# Reshaping a minibinder against the truncated hemoglobin GlbO

We begin on the surface of GlbO, a group 2 truncated hemoglobin from Actinomycetota. The patch our binder covers is built from helices bearing aromatic and aliphatic side chains, bordered by an arginine-rich loop and a polar stretch near the C-terminus.

Here is the target: MANVSQPNPQPASTPATFYEEVGGAPTFAQLTARFYEEVAKDELLRPLYPEEDLGPAERRLRMFLEQYWGGPHTYSDERGHPRLRMRHVPFHVGPLERDAWLRCMHIAIGSIDAATLDDDHRTALINYMEMAANSLVNSPL

And here is the starting minibinder, 92 residues long: SEEYQRVLDRLRELVPQAPPPVLLGLFFIMESVEGASLEDIEYLLEELERKLAAGGRVSPSSEDAEHDATGREMINEMLDDFEEEYREALAQ

Backbone model:
Amino acid sequence: MANVSQPNPQPASTPATFYEEVGGAPTFAQLTARFYEEVAKDELLRPLYPEEDLGPAERRLRMFLEQYWGGPHTYSDERGHPRLRMRHVPFHVGPLERDAWLRCMHIAIGSIDAATLDDDHRTALINYMEMAANSLVNSPL
Amino acid sequence: SEEYQRVLDRLRELVPQAPPPVLLGLFFIMESVEGASLEDIEYLLEELERKLAAGGRVSPSSEDAEHDATGREMINEMLDDFEEEYREALAQ
Repeated sequence: MANVSQPNPQPASTPATFYEEVGGAPTFAQLTARFYEEVAKDELLRPLYPEEDLGPAERRLRMFLEQYWGGPHTYSDERGHPRLRMRHVPFHVGPLERDAWLRCMHIAIGSIDAATLDDDHRTALINYMEMAANSLVNSPL
Repeated sequence: SEEYQRVLDRLRELVPQAPPPVLLGLFFIMESVEGASLEDIEYLLEELERKLAAGGRVSPSSEDAEHDATGREMINEMLDDFEEEYREALAQ
């Protein structure tokens, strides 16, 4: 008989990962799909992607985030090869692009309801993304 | 090719010093370059060095330490892919 009256993880086995606690694959799929929907419409961010189809970029980001937060090792298993079909275009991210990136990410995180992403996990994800966005900024030359 | 390898080795030395959010920043840069040219990995190295100088190192908690190791492994695997692509380009 399962322990239906005590639905908590077994402390001696394996603690749940962040990935599992926030709903796993569906949550990360929602996050990255909404993020790239907003990127596709953003006048500052869209030009940074030479590809016509953002789907492969979305998939690679999703796999990276899933693995980083304790999910499947899909990114490592597939070796997320960065391939551009066009000539390399200078990638330039200044404060305006960082702010646009964060705006898109905030919308994506906000699209996940509170039953799925509780306040503590939402805050952790927001803090991580705020620090990551600052790391995207190139030196203005 | 010797210069490419030297830049790649330097990147591998620096990745362990990168805080976790910097690793996501590196992911985006590495997704935007081919990695097969010296110019691309020199740019990546310059950006990593700049980020480390500005942000310094972050002491991880035990939970952060687990995610740090995962993120670093993922970035190192991407660098291995760059090295393989470079070697394939030389074989042409």

Every structure and outcome we discuss is computed, not measured.

The binder's second helix lies against the hydrophobic patch, its third meets the C-terminal stretch, and its fourth runs toward the arginine-rich loop. Each candidate is made from, and compared with, the best design so far, which we call the parent.

## Glutamate 31 to phenylalanine, glutamate 77 to arginine

This pair is predicted to be strongly deleterious. Position 31 trades its salt bridge with target Arg60 for packing against target Phe64, Tyr75 and Pro82. Position 77 loses its hydrogen bonds to target Ser76 and Arg79, and the binder shifts. Removing acids beside arginines is a plausible cause.

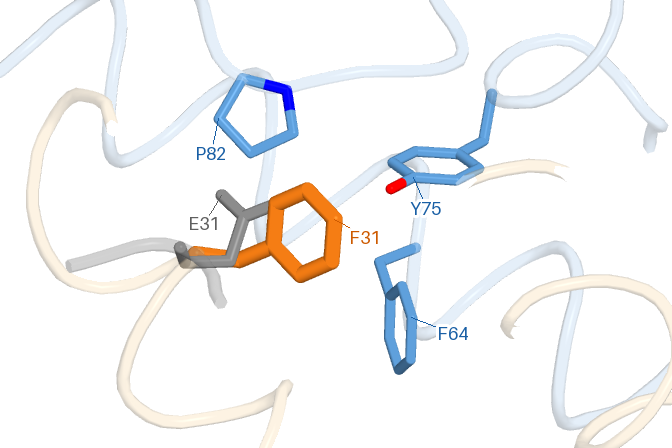
Glutamate 31 to phenylalanine near target Phe64, Tyr75 and Pro82, with the old binder overlaid on the new pose, the old side chain gray, the new orange and the target's residues blue. Only one of the repeated predictions is pictured each time, with dashes for its possible hydrogen bonds; a bond that most other predictions lack is treated as absent in the text.

## Isoleucine 75 to phenylalanine, glutamate 85 to leucine

We get a much poorer predicted binder. Ile75 only grazes target Phe64, and its replacement finds no stable partner. Leu85 gains contact with target Pro82, but the binder moves, separating its Ser32 from target Phe91 and its Met78 from target Tyr75.

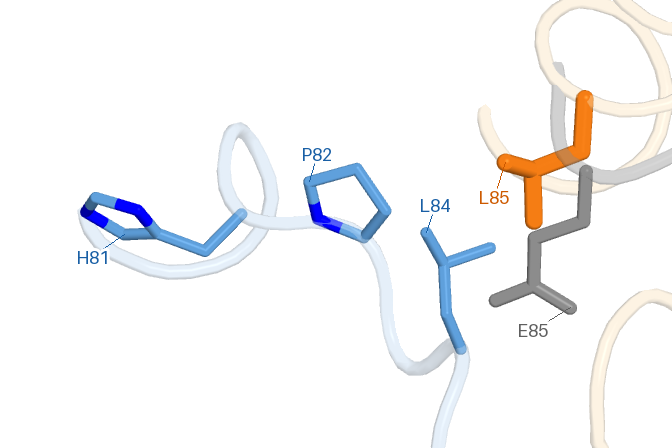
Glutamate 85 to leucine beside target His81, Pro82 and Leu84.

## Proline 20 to leucine, phenylalanine 28 to tryptophan, isoleucine 75 to serine

Together these are predicted to impair binding severely. The candidate cannot be placed reliably, so its contacts are unknown. In the parent, Phe28 nestles against target Leu61, Trp101 and Leu136. Tryptophan may be too large there, though either companion substitution could be responsible.

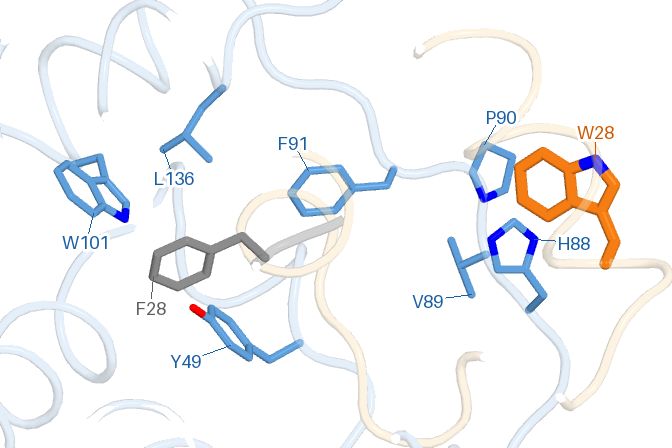
Phenylalanine 28 to tryptophan, superimposed on the parent's pose, near target Phe91, Trp101 and Leu136.

## Glycine 25 to alanine, glutamate 34 to aspartate

This candidate is predicted to improve binding and becomes the parent. Where glycine hardly reaches target Ser135 and Leu136, alanine rests against both. Its methyl group may fill a gap while steadying the second helix. Loop position 34 stays peripheral, so alanine is the likelier contributor, although we never see it added alone.

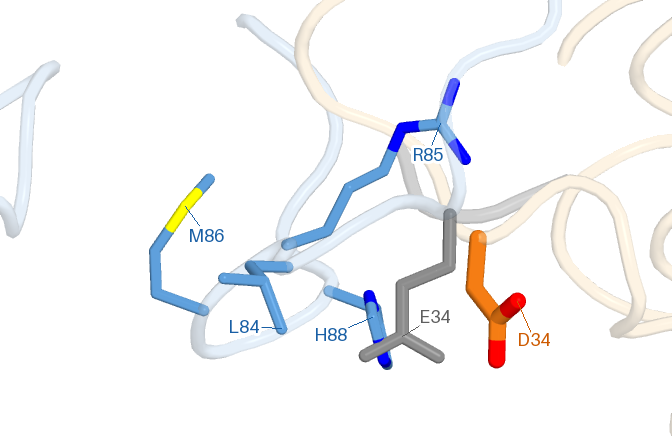
Glutamate 34 to aspartate near target Leu84, Met86 and His88.

## Glutamate 31 to aspartate, glycine 35 to proline

The predicted effect is neutral, and we keep the parent. The shorter acid preserves the salt bridge to target Arg60, while Pro35, in the binder's loop, merely brushes target Arg85.

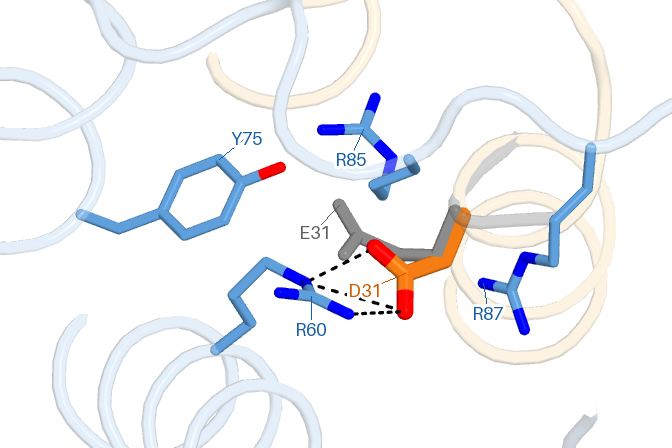
Glutamate 31 to aspartate with target Arg60 and Tyr75.

## Valine 22 to leucine, aspartate 34 to glutamate, glutamate 77 to arginine

Here we have a poorer predicted binder. Positions 22 and 34 remain marginal to the interface. Arg77 still lies against target Arg79, but like charges replace a salt bridge, which probably explains the decline.

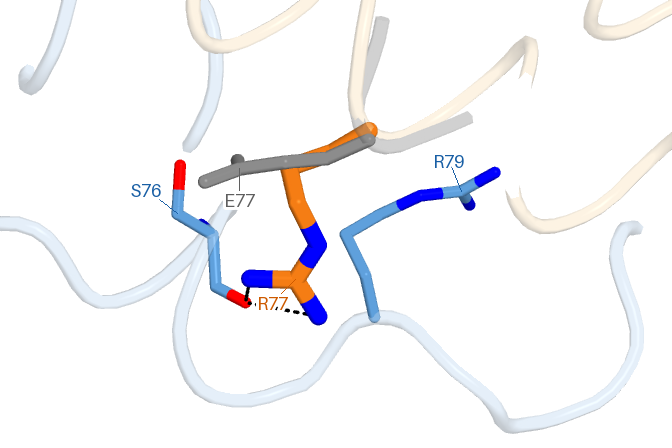
Glutamate 77 to arginine beside target Ser76 and Arg79.

## Glycine 71 to tyrosine, glutamate 77 to aspartate

These substitutions are predicted to be deleterious. Tyr71 gains packing with target Tyr68, while binder His67 loses target Trp69. Asp77 keeps the charge but scarcely reaches target Ser76 and Arg79, suggesting that length matters here too.

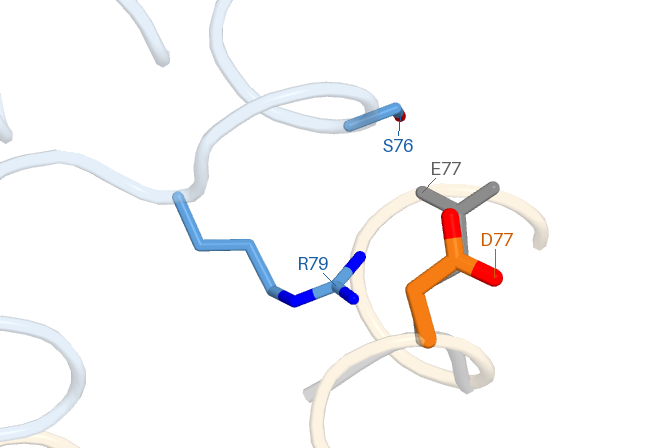
Glutamate 77 to aspartate beside target Ser76 and Arg79.

## Glutamate 31 to lysine, serine 32 to phenylalanine, aspartate 40 to arginine

Predicted binding is greatly impaired. Lys31 puts a positive charge beside target Arg60, likely turning attraction into repulsion. The new packing of Phe32 against target Tyr49 and Phe91 does not rescue the candidate, and Arg40 makes no lasting contact.

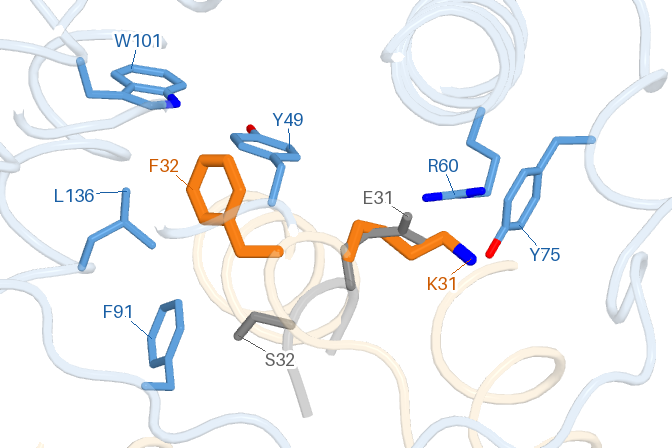
Serine 32 to phenylalanine and glutamate 31 to lysine near target Tyr49, Arg60 and Phe91, with the old binder overlaid on the new pose.

## Proline 20 to valine, serine 32 to glutamate, methionine 74 to phenylalanine

This trio makes a far poorer predicted binder. Val20 and Glu32 touch the target only lightly. Phe74 keeps methionine's target partners, Phe64, Gln67 and Tyr75, and adds Tyr68. But the binder shifts, and its Phe27 leaves target Arg60, Leu61 and Tyr75. Perhaps a rigid ring fits less easily than flexible methionine.

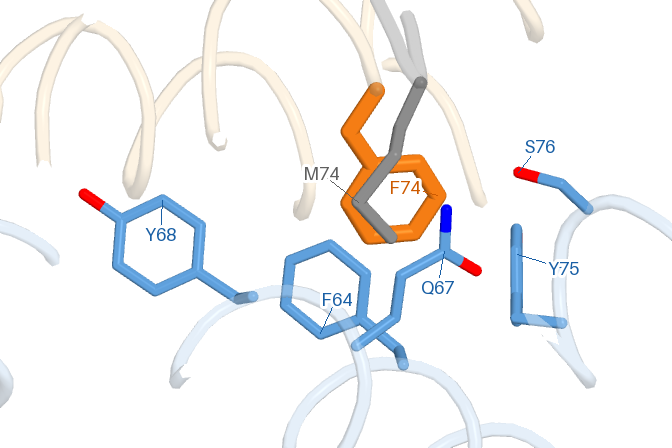
Methionine 74 to phenylalanine among target Phe64, Gln67, Tyr68 and Tyr75.

## Proline 21 to alanine, histidine 67 to arginine, methionine 78 to glutamate

The combination is predicted to be beneficial, and all three carry forward. Ala21 and Arg67 keep their predecessors' partners. Glu78 retains methionine's packing against target Tyr75, then adds a hydrogen bond to it and a salt bridge to target Arg60. That polar pairing is the most apparent explanation, though it is not isolated.

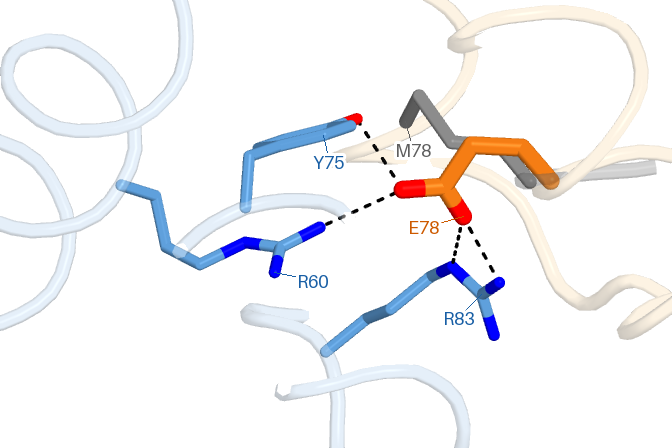
Methionine 78 to glutamate with target Arg60, Tyr75 and Arg83.

## Proline 20 to glycine, leucine 24 to phenylalanine, glutamate 31 to aspartate

This set is predicted to impair binding. Asp31 keeps its salt bridge, while Gly20 largely releases target Tyr68 and Tyr128. Phe24 extends leucine's contacts to target Leu61, Leu65 and Trp101, yet binder Ala21 loses target Ala132. The larger ring may prop the helix away.

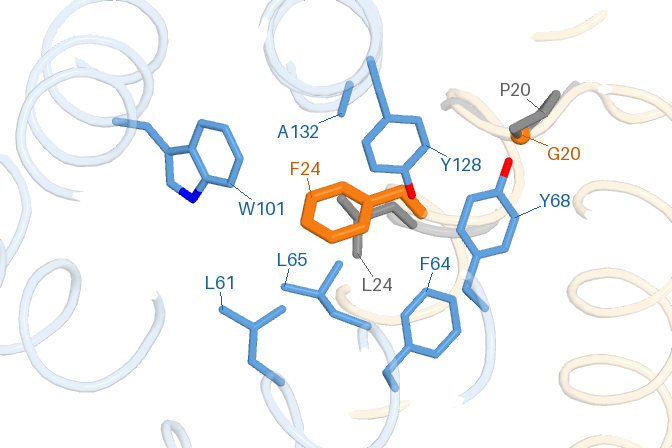
Leucine 24 to phenylalanine and proline 20 to glycine near target Phe64, Tyr68, Trp101 and Tyr128.

## Alanine 21 to threonine, tyrosine 43 to methionine

The prediction is strongly deleterious. Thr21 picks up target Tyr128 as binder Pro20 loses it, and Met43 gives up tyrosine's contact with target Pro90. Either a branched side chain in a tight helical site or the missing ring could be costly.

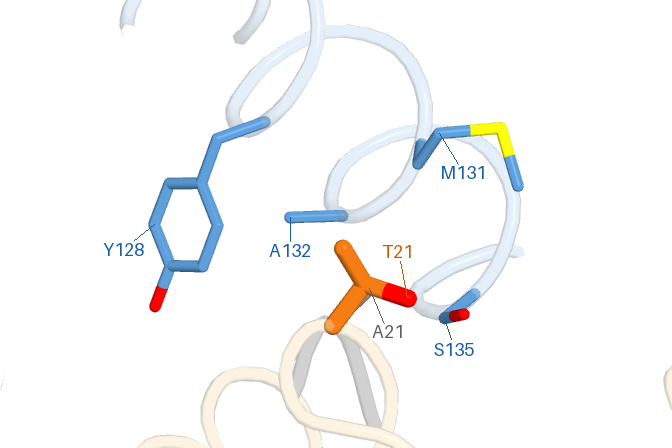
Alanine 21 to threonine against target Tyr128, Met131 and Ala132.

## Proline 20 to glycine, aspartate 64 to serine, phenylalanine 82 to tyrosine

This is a better predicted binder, and our new parent. The substituted residues' contacts do not explain why: Gly20 sheds packing, Ser64 has no steady partner, and Tyr82 only skims target Arg83. Elsewhere, binder Leu24 gains target Leu65, and binder Asp68 hydrogen-bonds to target Tyr68, so the benefit may be indirect.

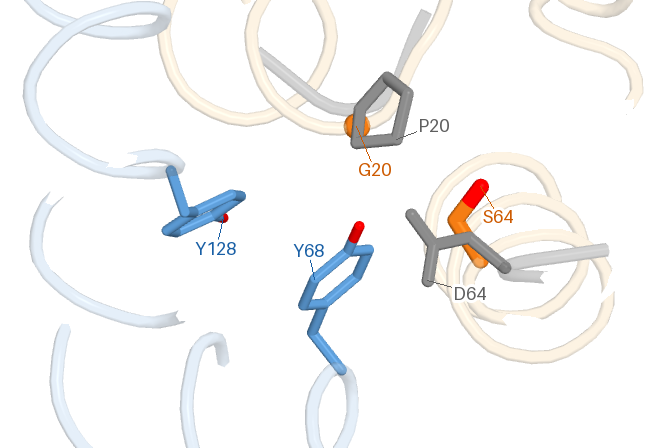
Proline 20 to glycine and aspartate 64 to serine, with target Tyr68 and Tyr128.

## Alanine 25 to tryptophan, glutamate 31 to tryptophan, glutamate 39 to asparagine

These are predicted to impair binding sharply. Trp31 hydrogen-bonds to target Tyr75 but forfeits the salt bridge to target Arg60. Trp25 loses target Ser135 and keeps Leu136, which binder Phe28 no longer reaches, suggesting crowding. Position 39 stays off the interface.

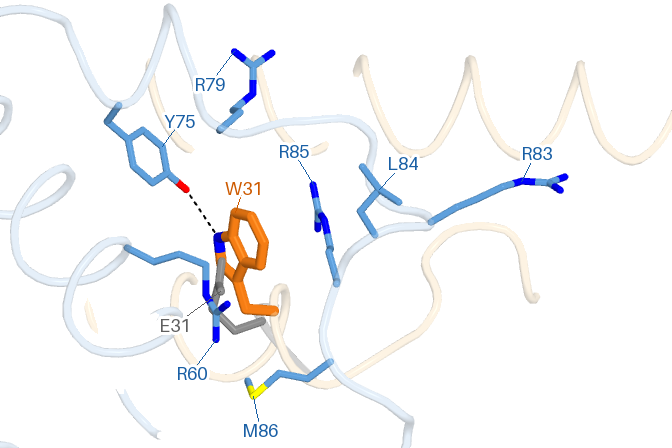
Glutamate 31 to tryptophan near target Arg60, Tyr75 and Arg83.

## Valine 22 to leucine, tyrosine 43 to isoleucine, arginine 67 to tyrosine

The result is a much poorer predicted binder. Tyr67 adds contacts with target Phe18 and Gly70, and Leu22 remains marginal. However, position 43 loses target Leu141, and binder Glu47 and Lys51 lose hydrogen bonds to target Ser139 and Ser135, respectively. Loosening the third helix seems to outweigh the gains.

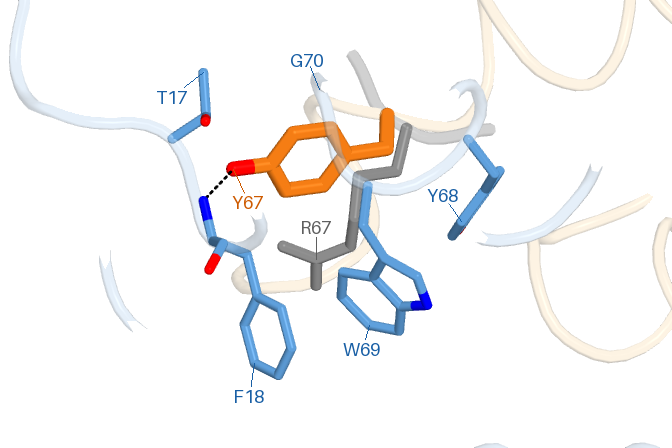
Arginine 67 to tyrosine beside target Phe18, Tyr68 and Trp69.

## Glutamate 31 to aspartate, aspartate 34 to valine, tyrosine 82 to glycine

This combination is predicted to be highly deleterious. Asp31 bridges to target Arg83 as well as Arg60, and Val34 meets target Pro50. Yet the binder repositions, and its Glu47 loses target Asn138 and Ser139. Since aspartate 31 appears in a neutral candidate, suspicion falls on the other two, perhaps on glycine destabilizing the fourth helix.

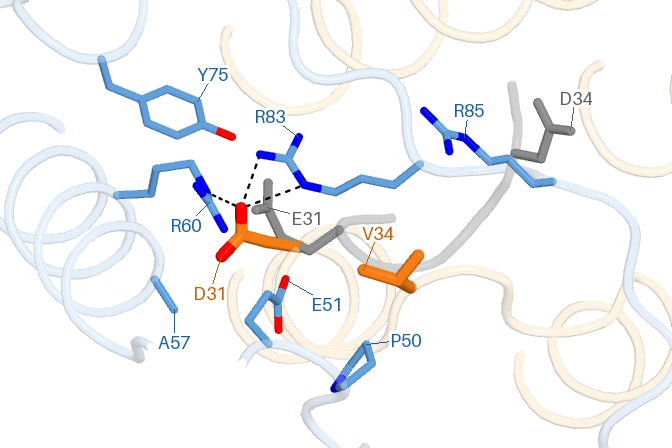
Glutamate 31 to aspartate and aspartate 34 to valine near target Pro50, Arg60 and Arg83.

## What the predictions favor on GlbO

The best design, a far better predicted binder than the start, carries Gly20, Ala21, Ala25, Asp34, Ser64, Arg67, Glu78 and Tyr82, and its interface is modelled with confidence.

Its sequence is: SEEYQRVLDRLRELVPQAPGAVLLALFFIMESVDGASLEDIEYLLEELERKLAAGGRVSPSSESAERDATGREMINEELDDYEEEYREALAQ

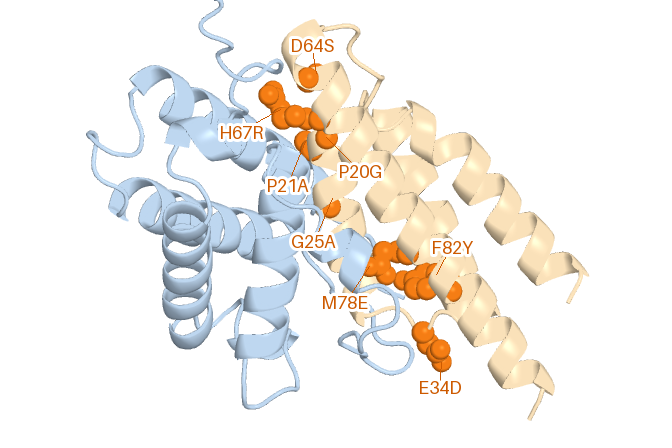
The whole final complex, with the target pale blue, the binder pale orange and side chains that differ from the start as orange spheres.

At the center, the predictions favor closely fitted hydrophobic side chains. Binder Leu24, Phe27, Phe28 and Met74 cover the patch around target Leu61, Phe64 and Trp101, with small alanines at 21 and 25 alongside.

Facing the arginines, they favor acids. Binder Glu31 and Glu78 pair with target Arg60, while Glu78, Asp81 and Glu85 between them engage target Arg79, Arg83 and Arg85. Aspartate appears tolerable at 31, whereas 77 seems to need glutamate's reach. On the third helix, aromatic Tyr43 and hydrogen-bonding Glu47, Arg50 and Lys51 hold the target's C-terminal stretch.

Because the substitutions come in groups, these preferences remain inferences. Still, the predictions argue against removing the acids at 31 and 77, enlarging 21, 24, 25, 28 or 74, or giving up the ring at 43. Extra contacts at one position often fail to help when established ones are lost elsewhere.